# Reading a minibinder interface on a DUF2625 protein, one substitution at a time

The target is a DUF2625 domain-containing protein from Bacillota, and the binder is a helical miniprotein of 69 residues.

Target sequence, which may cover just one domain: MSLWNELEEMFETSGNSIKVYNAKVKTSGVIEKIGVTTNSVLGCIIYNLEFLLVDNWVRVIGRGNKEKYGIIDFNSYFMKYEKNMFVVATDVIGGIFAINQGKYCEDIGKVWYLAPDTLEWESLSFEYSEFIAWLAQGNINEFYQSMRWKNWRDLAINVEIDQGILIYPFLWSDEIIIQNATKKIVPFYELVSINMEYISKLGIND

Starting design: NNSGLSRRERFQNWMRQNAAWLIDAFTRLGLAIASTDEQRERVRAVRDRVLADPGDVRLFSALARLAFQ

Here is the predicted structure of the unmutated complex.
Amino acid sequence: MSLWNELEEMFETSGNSIKVYNAKVKTSGVIEKIGVTTNSVLGCIIYNLEFLLVDNWVRVIGRGNKEKYGIIDFNSYFMKYEKNMFVVATDVIGGIFAINQGKYCEDIGKVWYLAPDTLEWESLSFEYSEFIAWLAQGNINEFYQSMRWKNWRDLAINVEIDQGILIYPFLWSDEIIIQNATKKIVPFYELVSINMEYISKLGIND
Amino acid sequence: NNSGLSRRERFQNWMRQNAAWLIDAFTRLGLAIASTDEQRERVRAVRDRVLADPGDVRLFSALARLAFQ
Repeated sequence: MSLWNELEEMFETSGNSIKVYNAKVKTSGVIEKIGVTTNSVLGCIIYNLEFLLVDNWVRVIGRGNKEKYGIIDFNSYFMKYEKNMFVVATDVIGGIFAINQGKYCEDIGKVWYLAPDTLEWESLSFEYSEFIAWLAQGNINEFYQSMRWKNWRDLAINVEIDQGILIYPFLWSDEIIIQNATKKIVPFYELVSINMEYISKLGIND
Repeated sequence: NNSGLSRRERFQNWMRQNAAWLIDAFTRLGLAIASTDEQRERVRAVRDRVLADPGDVRLFSALARLAFQ
């Protein structure tokens, strides 16, 4: 069975809700630009998918739709904030999953998470393939328990790939009571820009 | 209840609790990537080492890394 067929089976038999957004046009240009091949899990995902959606919440970044909000587009945007992290997924509340390319000396080449509730990068110590396996079979609800509210699915189903959910008071604030907080769908880059401005002002991740 | 564990610790626990599924999944991925009998034998050798000590997260990550060769 091919690597892509093995991944498709993993997604199909997932214990979580996985929506596979297949690319309409599959060319090698995107994977050549980032230096991967279809003989890798990352290369297979970028080559074959616009993105992968887990629980209407986590967006695994593929080639994008007409090259928008794909791996090249998002990382070109994010590079103005951080040049030594390679973003591979986002969540709807502004969390970012990235491969450490040298920002930290620990866990280089592994997946780190910029947590929206602390604004800190945290190493997950995952290889990319382990991260994908965890999205398929891991306890996603437990991971997000403290950052979700009753009936969160009702809002999440309406969030597009270029959007996120702004939560106010902010998740990192002492005032937050997540059930009572205001939730509003906003452009995802606006959500990222707000978080990165606070990271800069507060001196986090230095 | 994992309220006292870091995200990293929770993922390590998940890997230990699901070792059989992960070993099988990454062995299948590694064999799908392998293009030579030498590469296939290397994947199987790492699988067998991980099966002999499934609690060693370092050996598990070695099998996951072969899926990127």

All structures and binding changes described here come from computation, and none has been measured in the lab.

The starting design lays its long first helix across the target. Near the start of that helix, binder residues R7 and R8 pair with acidic target side chains. Binder F11, W14 and M15 then cover a largely hydrophobic patch around target F126 and W134, and binder W21 and F26 rest beside target A133. The far end of the helix meets target L3, E6 and L7. The binder's third helix and tail add a second contact area, around target E127 to E130.

Each variant makes one substitution in the current lead, the best design so far, and is compared with it.

## W14F

With W14F, predicted binding weakens sharply. Binder W14, in the first helix, lies against target F126, A133, W134, Q137 and G138, whereas the phenylalanine variant cannot be placed on the target with confidence. Phenylalanine is still aromatic, but its single ring may be too small to span this patch.

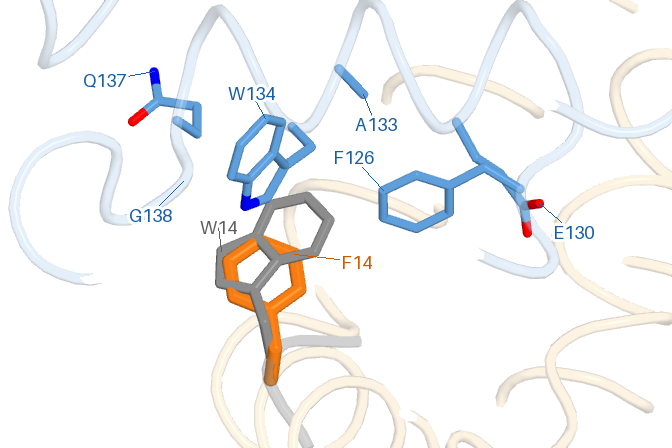
W14F laid onto the earlier design's pose, with the old side chain in gray, the new one in orange and target residues including F126, W134 and Q137 in blue. These views use one predicted model apiece and draw its polar contacts as dashes; the description keeps to bonds found in a majority of the models.

## W14N

It would seem that W14N leaves predicted affinity for the target far lower. Asparagine is short and polar, and again no reliable binding pose emerges. The likely problem is the loss of tryptophan's broad packing surface.

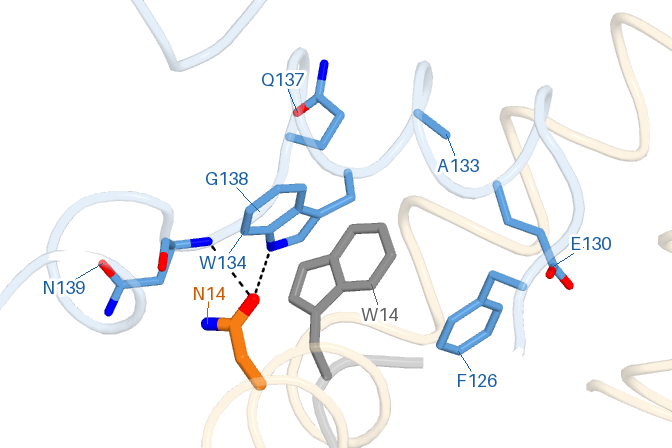
W14N among target residues including F126, A133, W134 and Q137.

## F68M

Introduced into this binder, F68M is a major setback for modelled binding. F68 sits in the binder's tail, touching target V41, Y128 and S129. Methionine keeps the position hydrophobic while trading a rigid ring for a flexible chain, but the resulting complex is too uncertain to show why it fares poorly.

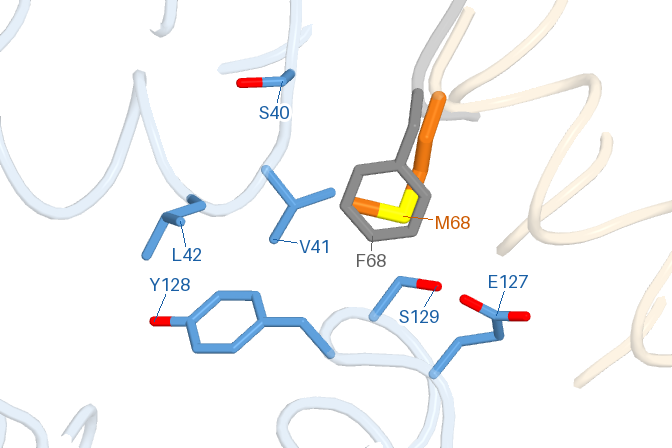
F68M laid onto the earlier design's pose, near target V41, Y128 and S129.

## F11W

With F11W, computed binding falls steeply. Binder F11, in the first helix, nestles among target L124, F126, W134 and F143. The tryptophan variant has no dependable pose, possibly because this hydrophobic pocket lacks room for a double ring.

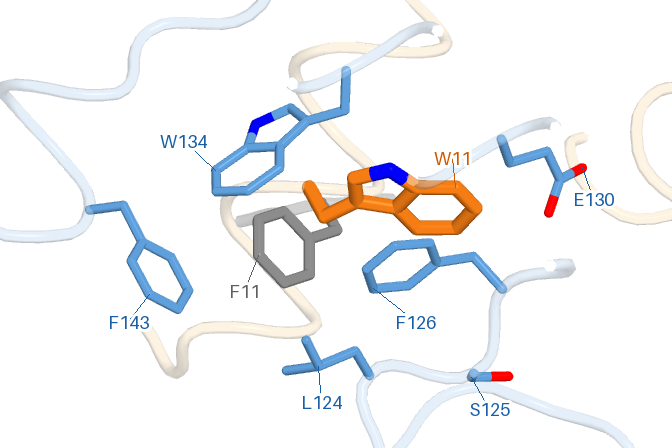
F11W beside target L124, F126, W134 and F143.

## L22R

L22R appears to leave predicted affinity much lower. Binder L22, also in the first helix, only grazes target A133, and with arginine there the binder's placement becomes uncertain. So slight a contact does not explain the loss, though a long, charged side chain could disturb the binder's own packing.

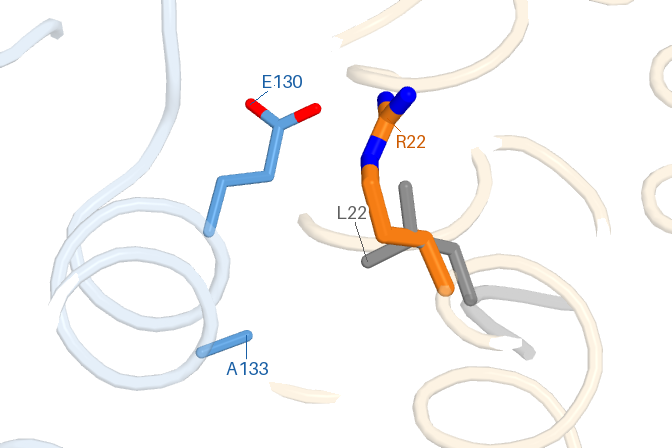
L22R next to target E130 and A133.

## I33Y

In this binder, I33Y is expected to be a serious setback for binding. Binder I33, at the end of the first helix, rests on target L3 and N39. No convincing pose is found with tyrosine, whose bulky ring may crowd this corner.

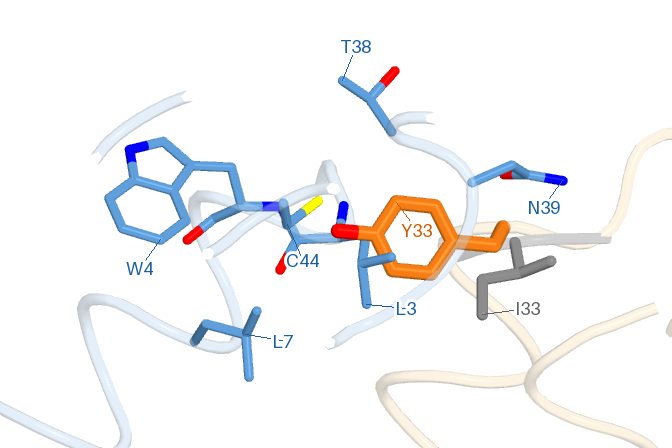
I33Y laid onto the earlier design's pose, near target L3, W4, L7 and N39.

## R7Q

With R7Q, predicted binding drops a long way. Binder R7 forms salt bridges with target D117 and E122 while lying against Y113, L124 and F143. The glutamine variant gives no trustworthy structure to inspect, but a shorter, neutral side chain cannot make those salt bridges, which is a plausible cause. The starting design remains the current lead.

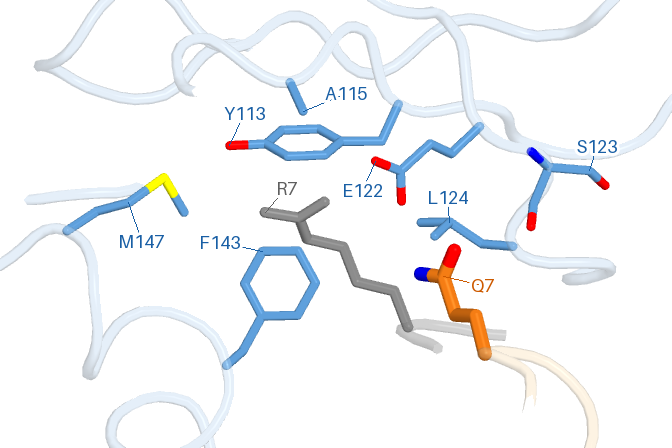
R7Q laid onto the earlier design's pose, with target Y113, E122, L124 and F143.

## F68D

It would seem that F68D leaves computed affinity far higher. Phenylalanine offers only packing, against target V41, Y128 and S129. Aspartate gives up V41 but stays against the other two, making hydrogen bonds to their backbone and to the S129 side chain. Elsewhere, binder W14 gains a hydrogen bond to the backbone of target Q137.

Target Y128 and S129 begin a helix, where exposed backbone NH groups generally welcome a carboxylate. Aspartate probably caps that helix, something neither phenylalanine nor methionine can do, and this seems to outweigh the nearby negative charge of target E127. The variant becomes the current lead.

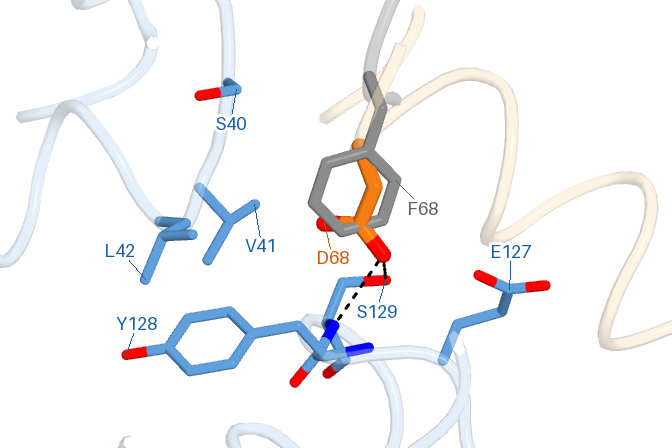
F68D beside target V41, E127, Y128 and S129.

## R28K

Introduced into the current lead, R28K is a neutral change for predicted binding. In the lead, binder R28 reaches from the first helix to form salt bridges with target E6 and E9. Lysine still leans on E6 but makes neither bridge, suggesting that these charge pairs add little. The lead keeps R28.

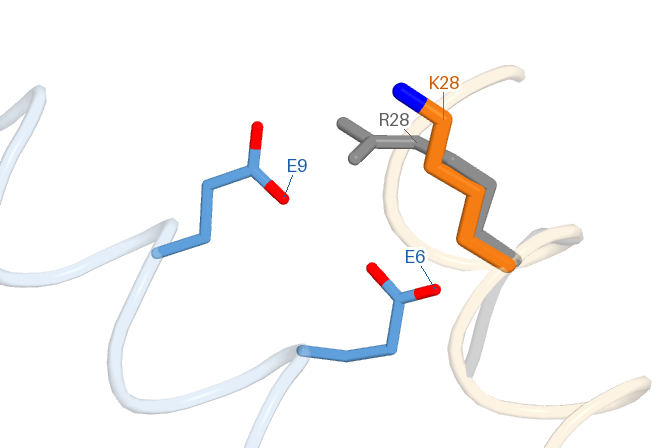
R28K with target E6 and E9.

## R28L

With R28L, modelled binding weakens greatly. Leucine loses the salt bridges to target E6 and E9 and hardly reaches E6 at all. Farther off, binder R8 loses its salt bridge to target E106, and binder W14 its hydrogen bond to target Q137. Since lysine also drops the local bridges without harm, the trouble may lie in putting a hydrophobic group beside an acidic surface.

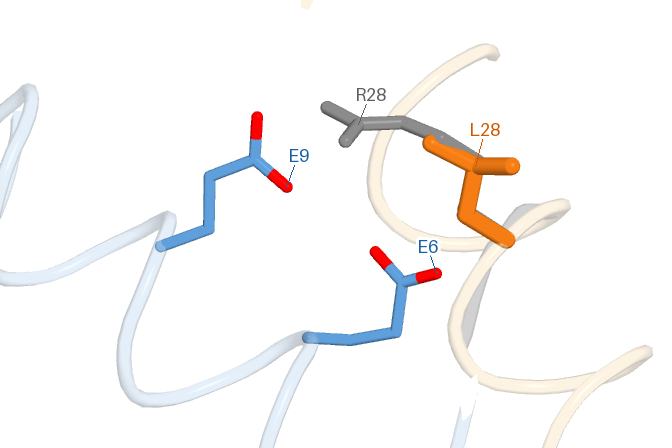
R28L with target E6 and E9.

## R8A

R8A seems to leave predicted affinity about where it was. Binder R8 makes salt bridges with target E106 and D107 and a hydrogen bond to S125, while alanine simply touches target L124. Binder R7 also picks up contact with L124, and binder W14 loses its hydrogen bond to target Q137.

The R8 interactions look substantial, but surface charge pairs compete with water and may bring little net benefit. The substitution is not carried forward.

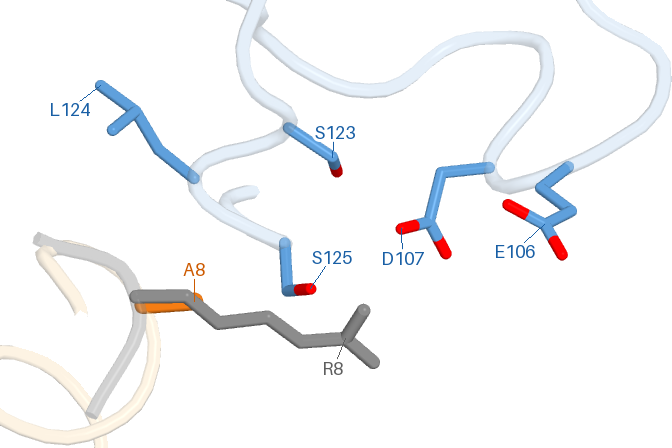
R8A near target E106, D107, L124 and S125.

## F11L

Introduced into this binder, F11L is an improvement for computed binding. Leucine contacts the same target residues as phenylalanine: L124, F126, W134 and F143. The contacts alone therefore do not explain the gain. Taken with the tryptophan result, it suggests that a smaller hydrophobic side chain fits the pocket more comfortably. F11L joins F68D in the current lead.

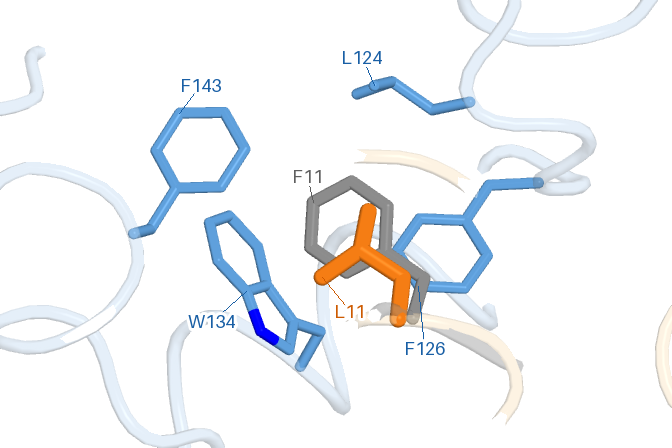
F11L among target L124, F126, W134 and F143.

## S35Q

With S35Q, predicted binding holds steady. Binder S35 lies in the loop after the first helix and has no consistent contact with the target. The longer glutamine just brushes target N39, apparently too lightly to matter, and the lead keeps serine.

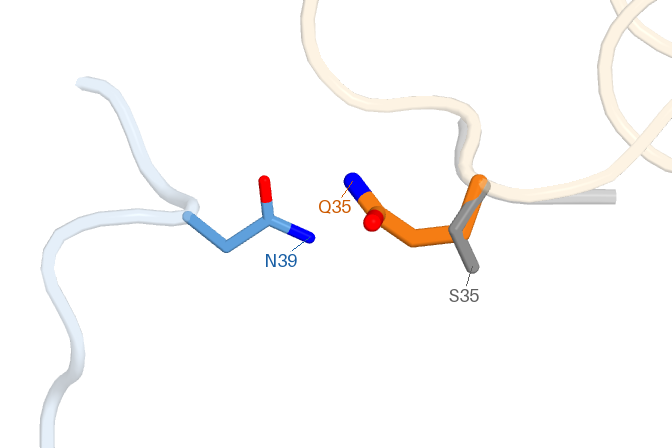
S35Q beside target N39.

## R8A alongside F11L

It would seem that R8A, now made with L11 in place, leaves modelled affinity essentially unchanged. Alanine again exchanges the contacts with target E106, D107 and S125 for packing against L124. A neutral result in both backgrounds strengthens the case that this arginine is dispensable, although it stays in the lead.

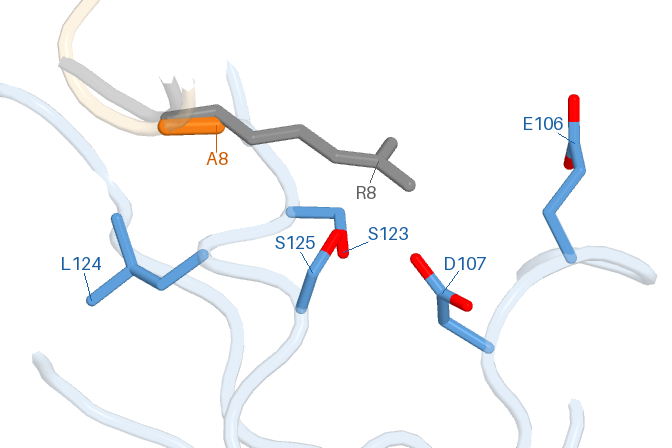
R8A with target E106, D107, S123, L124 and S125.

## R28N

In the current lead, R28N is predicted to be neutral for binding. Binder R28 here forms a salt bridge with target E6 alone, and asparagine scarcely touches that residue. Meanwhile, binder S61 gains a backbone hydrogen bond to target E130, which could offset a small loss.

Lysine and asparagine are both tolerated where leucine is not, so polarity may matter more than charge, with the caveat that asparagine is tested in a later lead. R28 is retained.

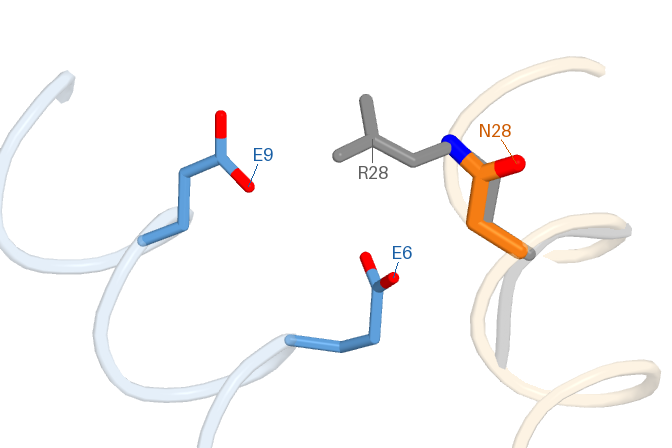
R28N with target E6 and E9.

## R7W

With R7W, computed binding weakens severely. Tryptophan preserves the arginine's packing against target Y113, E122 and F143, but the salt bridges to D117 and E122 disappear. Both a neutral polar side chain and a large aromatic one fare badly here, which points to a need for positive charge.

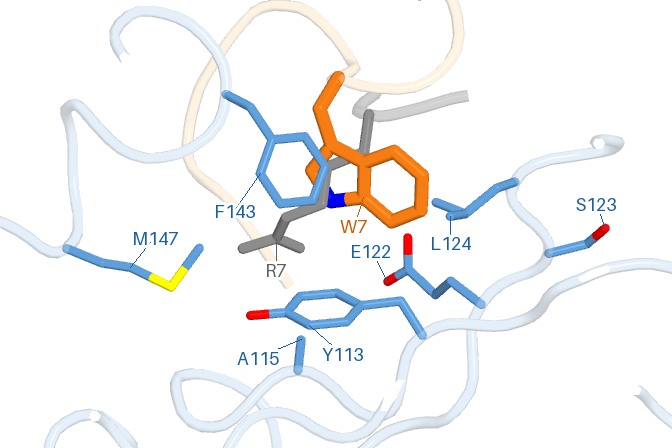
R7W beside target Y113, E122 and F143.

## I33A

I33A appears to leave predicted affinity higher. Where isoleucine presses on target L3 and N39, alanine only skims them, and at the other end of the interface binder N2 gains a hydrogen bond to target E142 relative to the lead.

Less local contact is no obvious reason for a gain. Given the poor result with tyrosine, one reading is that a small side chain lets the helix settle more easily against the target. I33A is carried into the current lead.

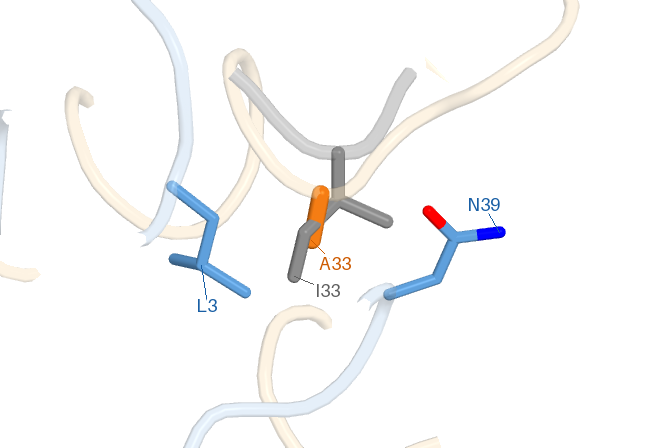
I33A next to target L3 and N39.

## W14I

Introduced into this binder, W14I is a large setback for predicted binding. In the lead, binder W14 covers target A133, W134, Q137 and G138 and hydrogen bonds to the Q137 backbone. Isoleucine reaches only target G138 and N139, and its side chain has no hydrogen bond donor. Binder W21 also loses contact with target A133. As with phenylalanine and asparagine, the replacement seems unable to match the reach of the indole ring, and W14 stays.

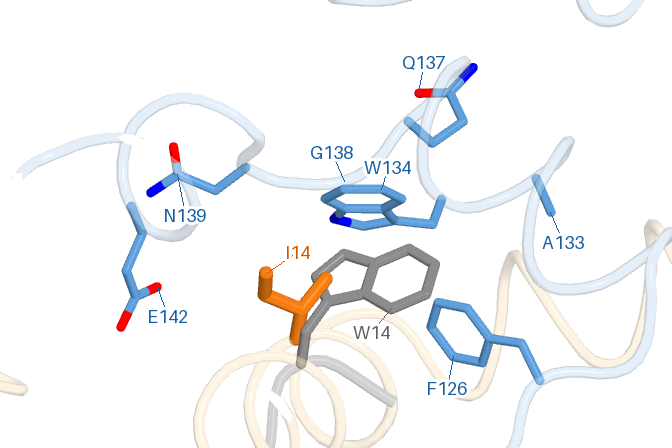
W14I among target A133, W134, Q137, G138 and N139.

## F11L, I33A and F68D together

The best design overall carries F11L, I33A and F68D. Its interface is modelled with confidence, and it is predicted to bind far better than the starting design.

Final design: NNSGLSRRERLQNWMRQNAAWLIDAFTRLGLAAASTDEQRERVRAVRDRVLADPGDVRLFSALARLADQ

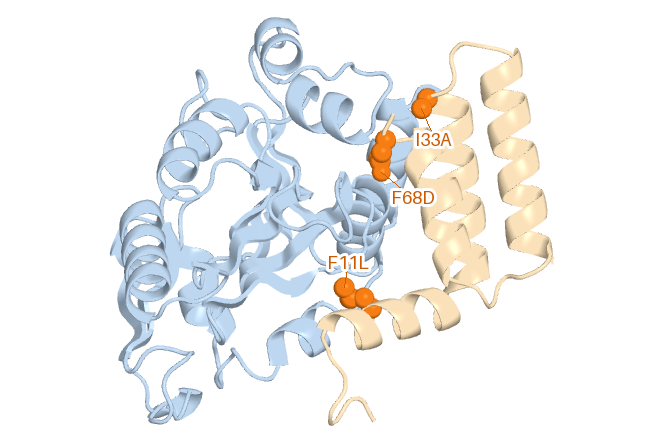
The whole final complex, with the target in pale blue, the binder in pale orange and the side chains changed by F11L, I33A and F68D as orange spheres.

## What this target wants from a binder

The predictions favor a long helix anchored at binder positions 7, 11 and 14. Arginine at 7 pairs with target D117 and E122, leucine at 11 fits the pocket of target L124, F126, W134 and F143, and tryptophan at 14 spreads across target A133, W134, Q137 and G138. In the binder's tail, they favor aspartate at 68, hydrogen bonded to the start of the target helix at Y128 and S129. Binder M15, W21, F26 and L29 extend the hydrophobic face, though no variant tests them.

Elsewhere on the binder, the predictions favor a small residue at 33 and a polar one at 28, and they tolerate alanine at 8 and glutamine at 35. They argue against replacing W14, removing the charge at 7, adding bulk at 11 or 33, and placing arginine at 22, leucine at 28 or methionine at 68.